# Tuning a nanobody against a Streptomyces nitroreductase

The starting design is a nanobody (VHH) modelled against an arginine-rich face of a putative NAD(P)H nitroreductase from Streptomyces.

Target sequence: MELEAAIRTRRSQHRLIDPAPSDEEFVDLLGWAATAPDHGHLRPWRWILVRGDGRAALGAAFASGAADPEAVRREARKPLRAPLLATLVLVPRRNHRVPDWEQLAASSAMVNSLMLLLHDRGYGSMWRTGPSVDSAGPRLLLHLAPHERIIGWLYVGTPDPTRRAVPRDPVQVGHRVSRFTPPPPVPPRSAVPQGLTSPVP

Starting binder: EVKLVESGGGLVQPGGSLRLSCAASGSDYIAFVMGWYRQTPGKQRDLVADIFDDGTIYYGDSVKGRFTISRDNTKNTVYLQMNSLKPEDTAVYYCYGEIEFDKLYWGQGTQVTVSS

Co-folded model of the target and the binder:
């Protein structure tokens, strides 16, 4: 698939069915996604793949953080919406000159590349965060180290063939772009011998 | 724009029946869950029933056995058949649904009054 076509046609997919990529195919695509911009080449992330009955266990972990019975039921069932939930874990490099926000940015660039590669292979995906990102349940279930953070789940599968993709228009962005125009130079003072002058603001 | 539109409320005698419906418009997504809350003045909303896209159903204890929830995924519509109505079922009934991922939508509510 041509790059522009992939960008124009990729949509977040709310209903995903079998097949999902195998572990081997996921790793293959991830190998290319890992070439995304990454200051210091840190790759400050790792993935935990959740499939089959593991999705129900993840649902129970999501539900453990919910405050009311209705939310418990909804959270428990959310992982069942796709055959693969890929857990994205931020693994910050400590004592490194690259700040945390750049490490998060590198991880996001990698995920965006992965979602485009999945789309090229005929898969659908949706990257979700939600309140379960900060809850103790998923951290305990997935054995996260204390410095590691979940920064979302990528729901992956085949787009439901009964769903029709709606074409999207480009976003209007002209008001978000501006050209810098420098101020005019300050002319030299001609009536006083040259000395130290106040800077122009 | 996603909207939920309820219909079917009204006045009924004790022991009577009503059927509520709620249709989601403005989305091509099949709702993950749809259902009904009810609220009497001065009280919190209580969950009456809901039904997931896979057909899984929940009923509140006070309505179990008297109410039946169903859905038509082709119309993104949920139905609540209310039988053996009691005065304590008098409330405003609010449709709700999660249609787009992680986003709950609410109807404007429909009054059900059970009185002789």
């Amino acid at each position: 698939m041509e790059l522009e076509a992939a960008i124009r046609t990729r949509r977040s997919q709310h209903r995903l069915i079998d097949p999902a990529p195998s572990d081997e195919e996921f790793v293959d695509l991830l190998g290319w996604a890992a070439t995304a911009p990454d200051h210091g080449h840190l790759r400050p992330w790792r993935w935990i793949l959740v499939r089959g009955d593991g999705r129900a266990a993840l649902g129970a972990a999501f539900a453990s953080g919910a405050a009311d019975p209705e939310a418990v039921r909804r959270e428990a069932r959310k992982p069942l919406r796709a055959p693969l939930l890929a857990t994205l874990v931020l693994v910050p490099r400590r004592n490194h000159r690259v700040p945390d926000w750049e490490q998060l940015a590198a991880s996001s660039a990698m995920v965006n590349s992965l979602m485009l590669l999945l789309h090229d292979r005929g898969y659908g995906s949706m990257w979700r965060t939600g309140p379960s990102v900060d809850s103790a349940g998923p951290r305990l279930l997935l054995h996260l180290a204390p410095h590691e953070r979940i920064i979302g789940w990528l729901y992956v599968g085949t787009p439901d063939p009964t769903r029709r993709a709606v074409p999207r228009d480009p976003v209007q962005v002209g008001h978000r772009v501006s050209r810098f125009t420098p101020p005019p130079p300050v002319p030299p003072r001609s009536a006083v011998p040259q000395g130290l002058t106040s800077p122009v603001p | 724009e996603v909207k939920l539109v309820e219909s079917g409320g009204g006045l009924v005698q004790p022991g009577g029946s009503l059927r509520l419906s709620c249709a989601a418009s403005g989305s091509d997504y099949i709702a993950f869950v749809m259902g009904w809350y009810r609220q009497t003045p001065g009280k919190q909303r209580d969950l009456v029933a809901d039904i997931f896209d896979d057909g899984t159903i929940y009923y509140g204890d006070s309505v179990k056995g008297r109410f039946t929830i169903s859905r038509d995924n082709t119309k993104n519509t949920v139905y609540l058949q209310m039988n053996s109505l009691k005065p304590e079922d008098t409330a405003v009934y609010y449709c709700y649904g999660e249609i787009e991922f992680d986003k709950l939508y609410w109807g404007q509510g429909t009054q059900v009054t059970v009185s002789s």

Residues are numbered sequentially along each chain, without an antibody scheme. The binder's three loops, CDR1, CDR2 and CDR3, gather around a helical stretch of the target running from Glu70 to Arg81. CDR1 and CDR3 also reach target His14 in a nearby loop. All structures and binding effects here are computed rather than measured, so they may be mistaken.

## Trial 1: Phe32→Leu

Q: Binder Phe32, in CDR1, lies against target Arg74, Arg77, Lys78 and Arg81. Is binding weaker or stronger with Phe32→Leu?

A: Much weaker, by prediction. No reliable binding position emerges, perhaps because leucine lacks a flat ring to support those long side chains.

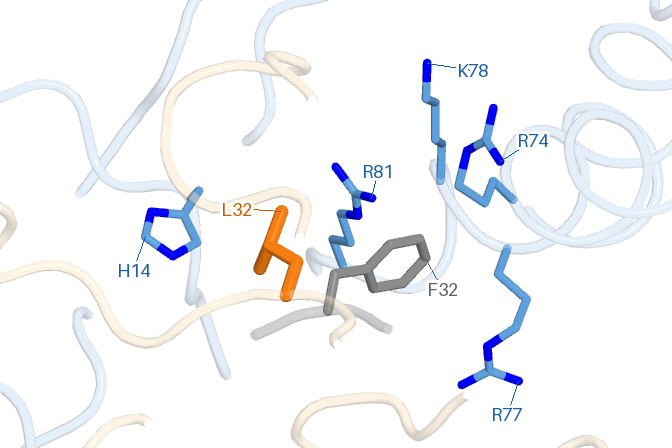
Phe32→Leu, with the old side chain gray, the new one orange, and target His14, Arg74, Arg77, Lys78 and Arg81 blue. In every panel, a dashed line is a polar contact in that particular model; the text counts only contacts that most of the models share.

## Trial 2: Ile99→Gln

Q: Binder Ile99, in CDR3, only grazes target His14. Does Ile99→Gln compromise recognition?

A: Yes, predicted recognition suffers badly, and the binder's placement becomes uncertain. So slight a contact cannot explain this; isoleucine may instead help shape its own loop.

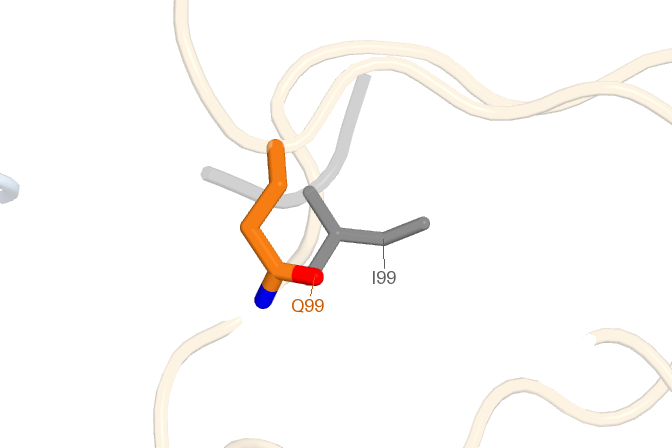
Ile99→Gln, with no target residue near enough to show.

## Trial 3: Asp102→Tyr

Q: Binder Asp102, in CDR3, forms salt bridges with target Lys78 and Arg128. What happens to affinity with Asp102→Tyr?

A: Predicted affinity falls sharply, and no convincing complex forms. A bulky, neutral ring probably cannot replace an acid among these positive charges.

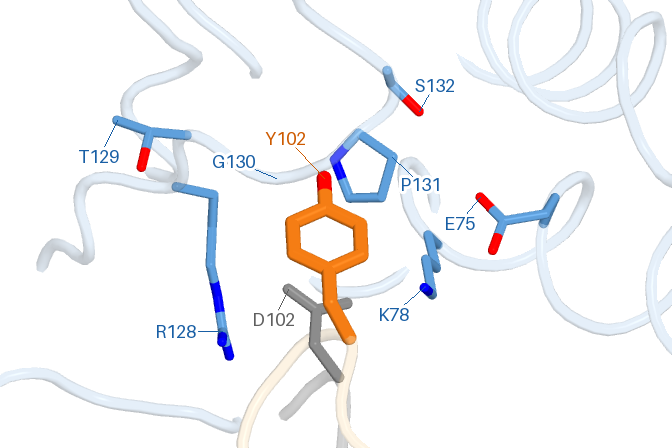
Asp102→Tyr near target Glu75, Lys78 and Arg128 through Ser132.

## Trial 4: Tyr29→Leu

Q: Binder Tyr29, in CDR1, rests on target His14 and Arg163. Will the Tyr29→Leu variant bind worse?

A: Yes, it is predicted to bind worse, so the starting design remains the current lead. Leucine keeps His14 but loses Arg163, and binder Asp102 comes near the like-charged target Glu75. A ring may cover this patch better.

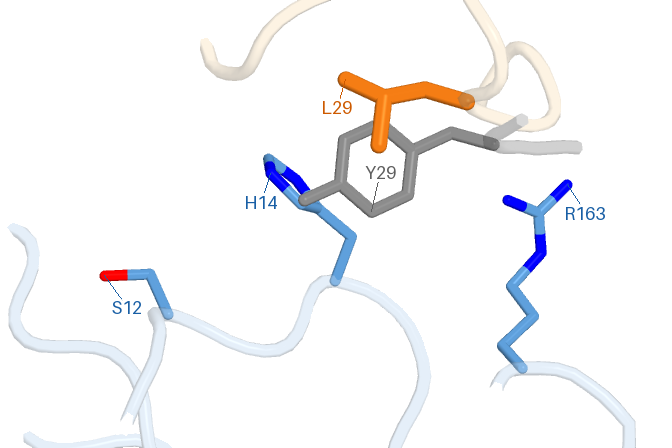
Tyr29→Leu beside target Ser12, His14 and Arg163.

## Trial 5: Phe101→Asp

Q: Binder Phe101, in CDR3, makes a backbone hydrogen bond to target His14 and nestles against it and target Arg81, Met126, Arg128 and Tyr155. Is binding weaker or stronger with Phe101→Asp?

A: Stronger, by prediction, and this becomes the current lead. Asp101 has no lasting target contact, so its contacts do not explain the gain. Extra negative charge may suit this positive surface.

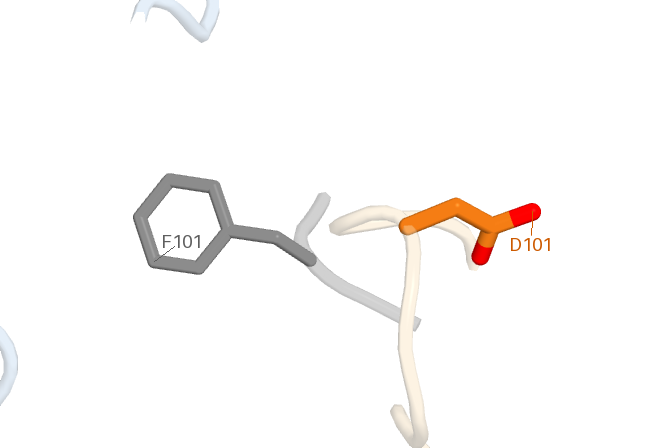
Phe101→Asp, with no target residue close enough to draw.

## Trial 6: Tyr58→Phe

Q: Binder Tyr58, in CDR2, leans on target Arg73. Does Tyr58→Phe compromise recognition?

A: No, predicted recognition is about the same, and the current lead stays. Phenylalanine still meets Arg73, suggesting that the hydroxyl is dispensable, although binder Asp53 loses its salt bridge to target Arg15.

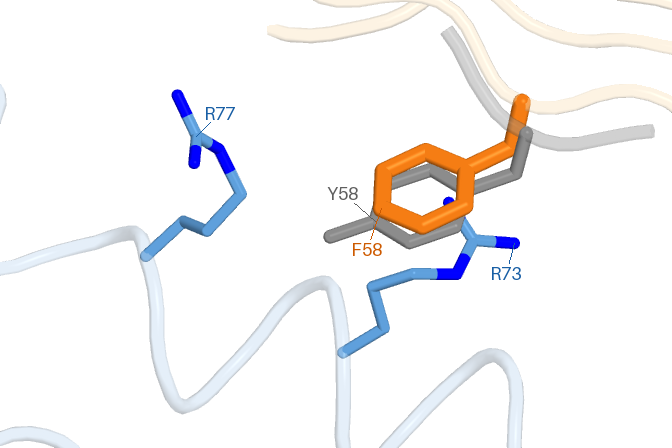
Tyr58→Phe with target Arg73 and Arg77.

## Trial 7: Phe32→Glu

Q: In the current lead, Phe32 still sits against target Arg74, Arg77, Lys78 and Arg81. What happens to affinity with Phe32→Glu?

A: Computed affinity falls. Glutamate forms salt bridges with target Arg81 and Arg128 and a hydrogen bond to His14, but keeps only Arg81 from the old packing. Binder Glu98 also loses its bridge to target Arg74. Matching charges apparently cannot make up for the ring.

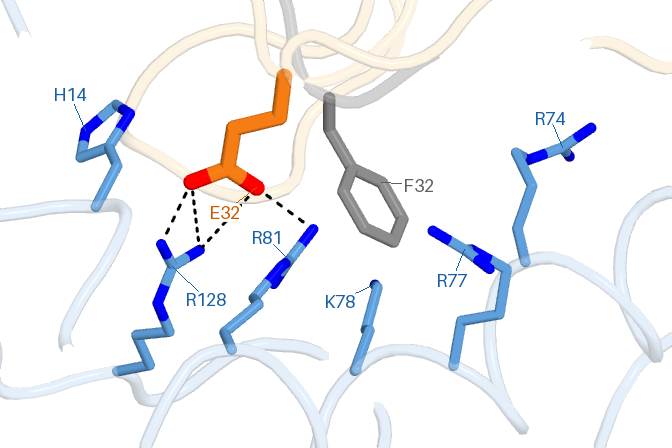
Phe32→Glu among target His14, Arg74, Arg77, Lys78, Arg81 and Arg128.

## Trial 8: Ile30→Val

Q: Binder Ile30, in CDR1, lies against target Arg163. Will the Ile30→Val variant bind worse?

A: No, it is expected to bind about equally, and isoleucine stays. The shorter valine only brushes target His14 and Arg163, suggesting that this packing contributes little.

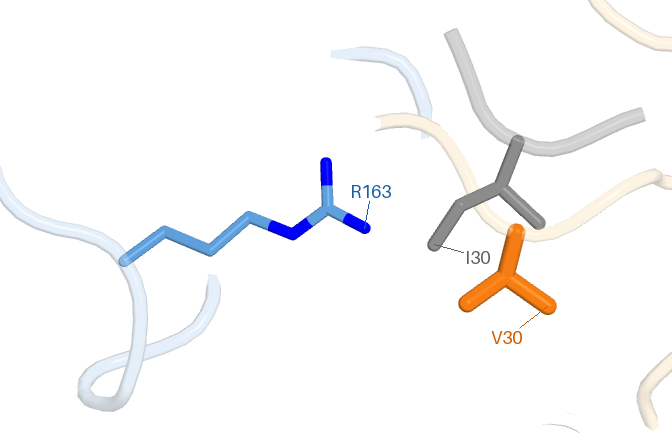
Ile30→Val next to target Arg163.

## Trial 9: Asp50→Asn

Q: Binder Asp50, in CDR2, forms a salt bridge with target Arg73. Is binding weaker or stronger with Asp50→Asn?

A: Stronger, as modelled, and the mutation joins Phe101→Asp in the current lead. Asparagine gives up the bridge and lightly touches target Glu70. Removing a negative charge near that acid may be worth more than the lost pairing.

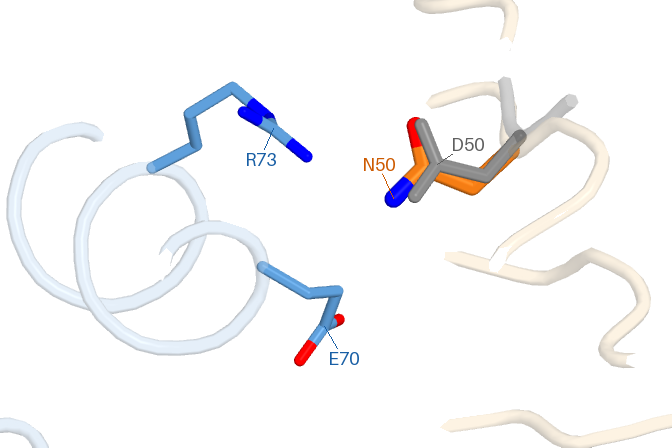
Asp50→Asn with target Glu70 and Arg73.

## Trial 10: Asn50→Tyr

Q: The binder's new Asn50 just reaches target Glu70. Does Asn50→Tyr compromise recognition?

A: Yes, predicted recognition is severely compromised, with no dependable placement on the target. Tyrosine is neutral too, so its bulk is the likely problem.

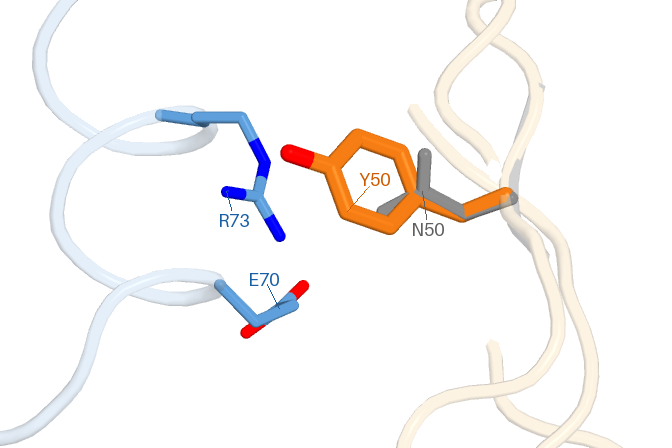
Asn50→Tyr with target Glu70 and Arg73.

## Trial 11: Tyr96→Leu

Q: Binder Tyr96, in CDR3, rests against target Glu70 and hydrogen-bonds to it. What happens to affinity with Tyr96→Leu?

A: Modelled affinity falls. Leucine makes no sustained target contact, and binder Asp102 loses its bridge to target Lys78. Tyrosine's reach and hydroxyl probably make it a good partner for the acid.

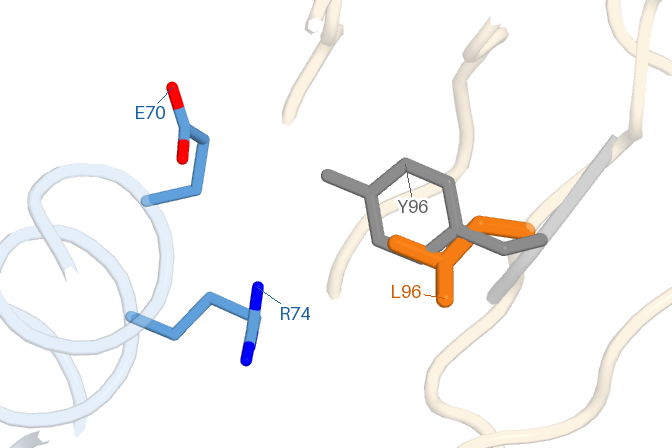
Tyr96→Leu near target Glu70 and Arg74.

## Trial 12: Asp54→Glu

Q: Binder Asp54, in CDR2, forms a salt bridge with target Arg77. Will the Asp54→Glu variant bind worse?

A: No, predicted binding is about equal, and aspartate stays. The bridge survives, presumably because the flexible arginine accommodates a longer acid.

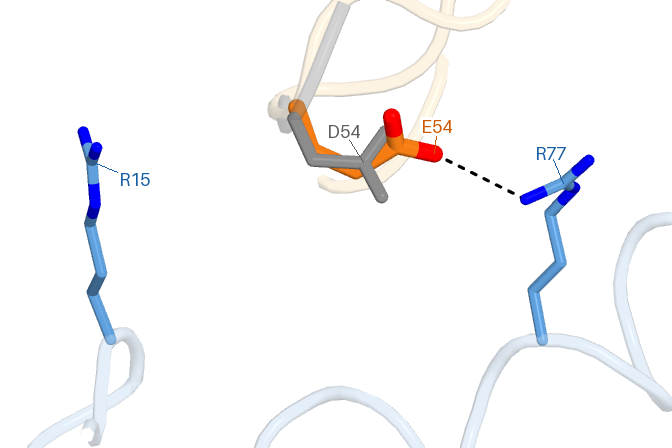
Asp54→Glu alongside target Arg15 and Arg77.

## Trial 13: Tyr58→Val

Q: Binder Tyr58 still rests on target Arg73. Is binding weaker or stronger with Tyr58→Val?

A: Weaker, by prediction. Valine also touches Arg73, so the contact alone does not explain the drop. Since phenylalanine is tolerated, a broad aromatic face against the arginine seems to matter.

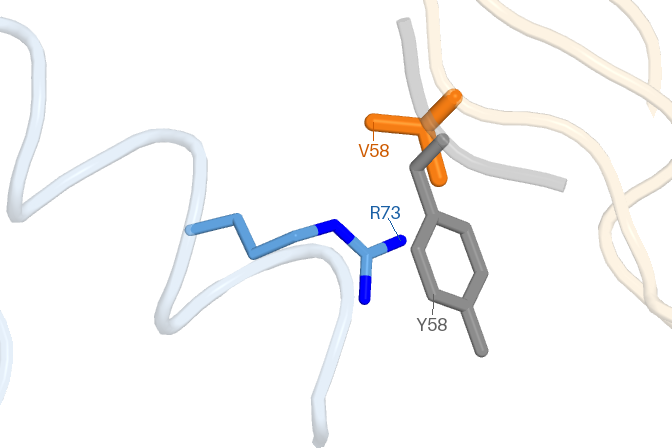
Tyr58→Val beside target Arg73.

## Trial 14: Tyr29→Lys

Q: In the current lead, Tyr29 lies against target His14. Does Tyr29→Lys compromise recognition?

A: Yes, computed recognition is greatly compromised. Lysine leaves His14 and only skims target Ser12. It lacks a ring, and nearby target Arg11 and Arg163 may repel its charge.

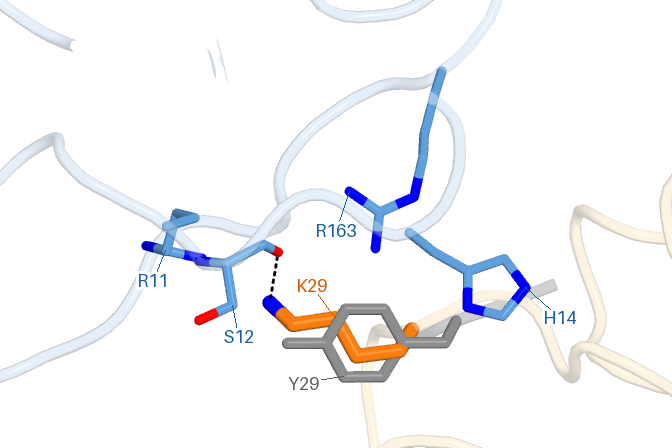
Tyr29→Lys with target Arg11, Ser12, His14 and Arg163.

## Trial 15: Phe32→Leu

Q: With Asp101 and Asn50 in the binder, Phe32 keeps its place against target Arg74, Arg77, Lys78 and Arg81. What happens to affinity when Phe32→Leu is introduced now?

A: Predicted affinity again falls steeply. Leucine meets only target His14 and Arg81. Binder Glu98 trades its bridge to target Arg74 for one to Arg81, and binder Thr56 loses its hydrogen bond to target Arg77. The ring appears to organize neighboring contacts as well as making its own.

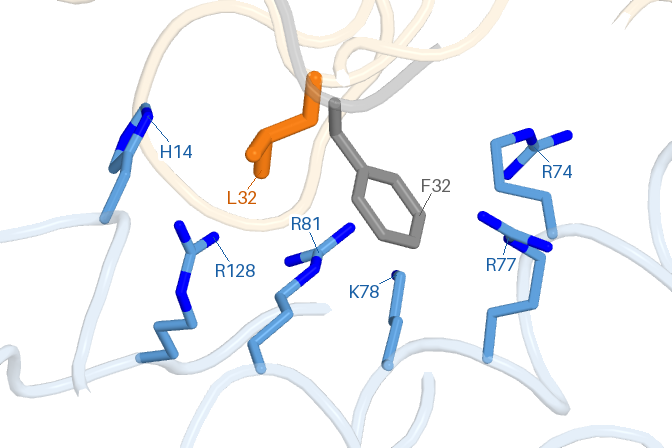
Phe32→Leu among target His14, Arg74, Arg77, Lys78, Arg81 and Arg128.

## Trial 16: Asp102→Pro

Q: Binder Asp102 now forms salt bridges with target Lys78, Arg81 and Arg128. Will the Asp102→Pro variant bind worse?

A: Yes, it is predicted to bind far worse, and it cannot be placed reliably. Proline, like tyrosine, removes the charge that probably anchors CDR3, and it may also distort the backbone.

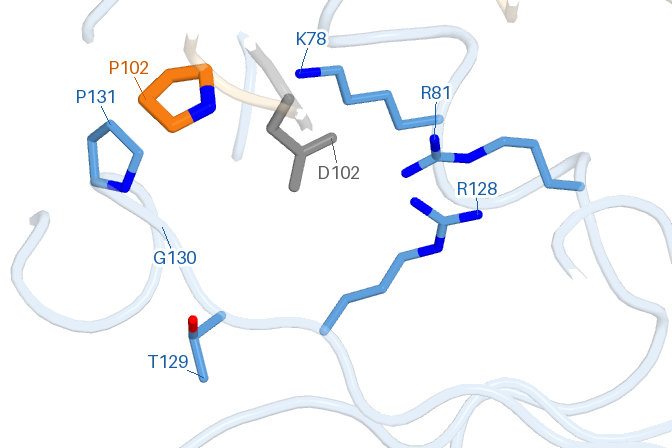
Asp102→Pro near target Lys78, Arg81 and Arg128 through Pro131.

## Trial 17: Val33→Tyr

Q: Binder Val33, in CDR1, sits against target Arg74. Is binding weaker or stronger with Val33→Tyr?

A: Far weaker, as modelled. Tyrosine still meets Arg74, so the contacts leave the loss unexplained. The larger side chain may crowd a space suited to valine.

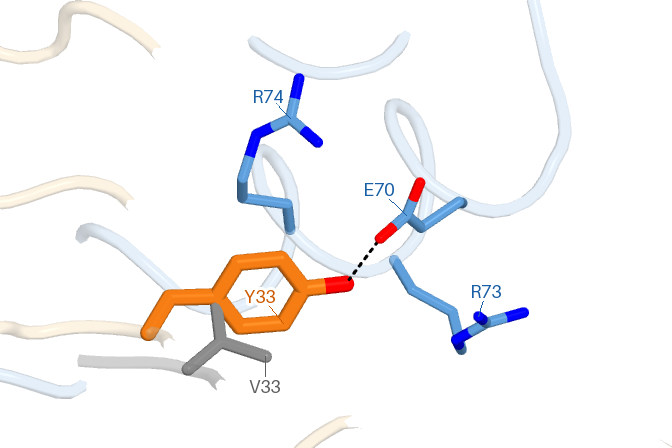
Val33→Tyr with target Glu70, Arg73 and Arg74.

## Trial 18: Tyr29→Phe

Q: Binder Tyr29 leans on target His14. Does Tyr29→Phe compromise recognition?

A: No, predicted recognition is essentially unaffected, and tyrosine stays. Phenylalanine lies against target Ser12 and His14. Alongside the leucine and lysine results, this suggests that the ring matters more than its hydroxyl.

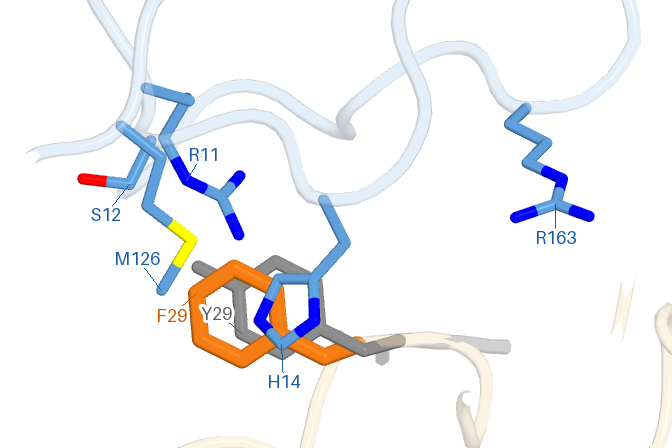
Tyr29→Phe with target Arg11, Ser12, His14, Met126 and Arg163.

## The resulting design

The best design carries Phe101→Asp + Asp50→Asn. It is predicted to bind far better than the starting design, although confidence in its modelled interface is only moderate.

Final binder: EVKLVESGGGLVQPGGSLRLSCAASGSDYIAFVMGWYRQTPGKQRDLVANIFDDGTIYYGDSVKGRFTISRDNTKNTVYLQMNSLKPEDTAVYYCYGEIEDDKLYWGQGTQVTVSS

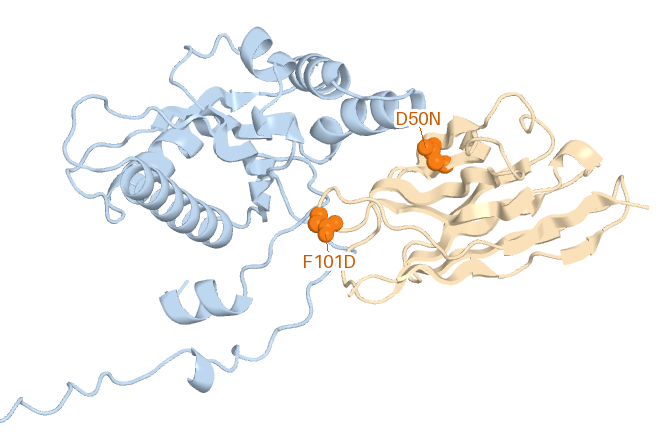
The whole final complex, with the target pale blue, the binder pale orange, and binder Asn50 and Asp101 as orange spheres.

## What this target wants from a binder

The predictions favor aromatic rings and well-placed acids against this mostly positive surface. On the binder, they favor Phe32 against the target's helical arginines and lysine, either tyrosine or phenylalanine at positions 29 and 58, and Tyr96 as a hydrogen-bond partner for target Glu70. Binder Asp102 appears central, pairing with target Lys78, Arg81 and Arg128, while either acid at position 54 serves target Arg77. Binder Asp28, Asp53 and Glu98 add salt bridges, though no trial tests them directly.

The predictions also favor a small, neutral asparagine at binder position 50, aspartate over phenylalanine at 101, and keeping Ile99. They weigh against bulky side chains at 33 and 50, a positive charge at 29, losing the acid at 102, and giving up the rings at 29, 32, 58 or 96, even when, as at 32, the replacement offers new salt bridges.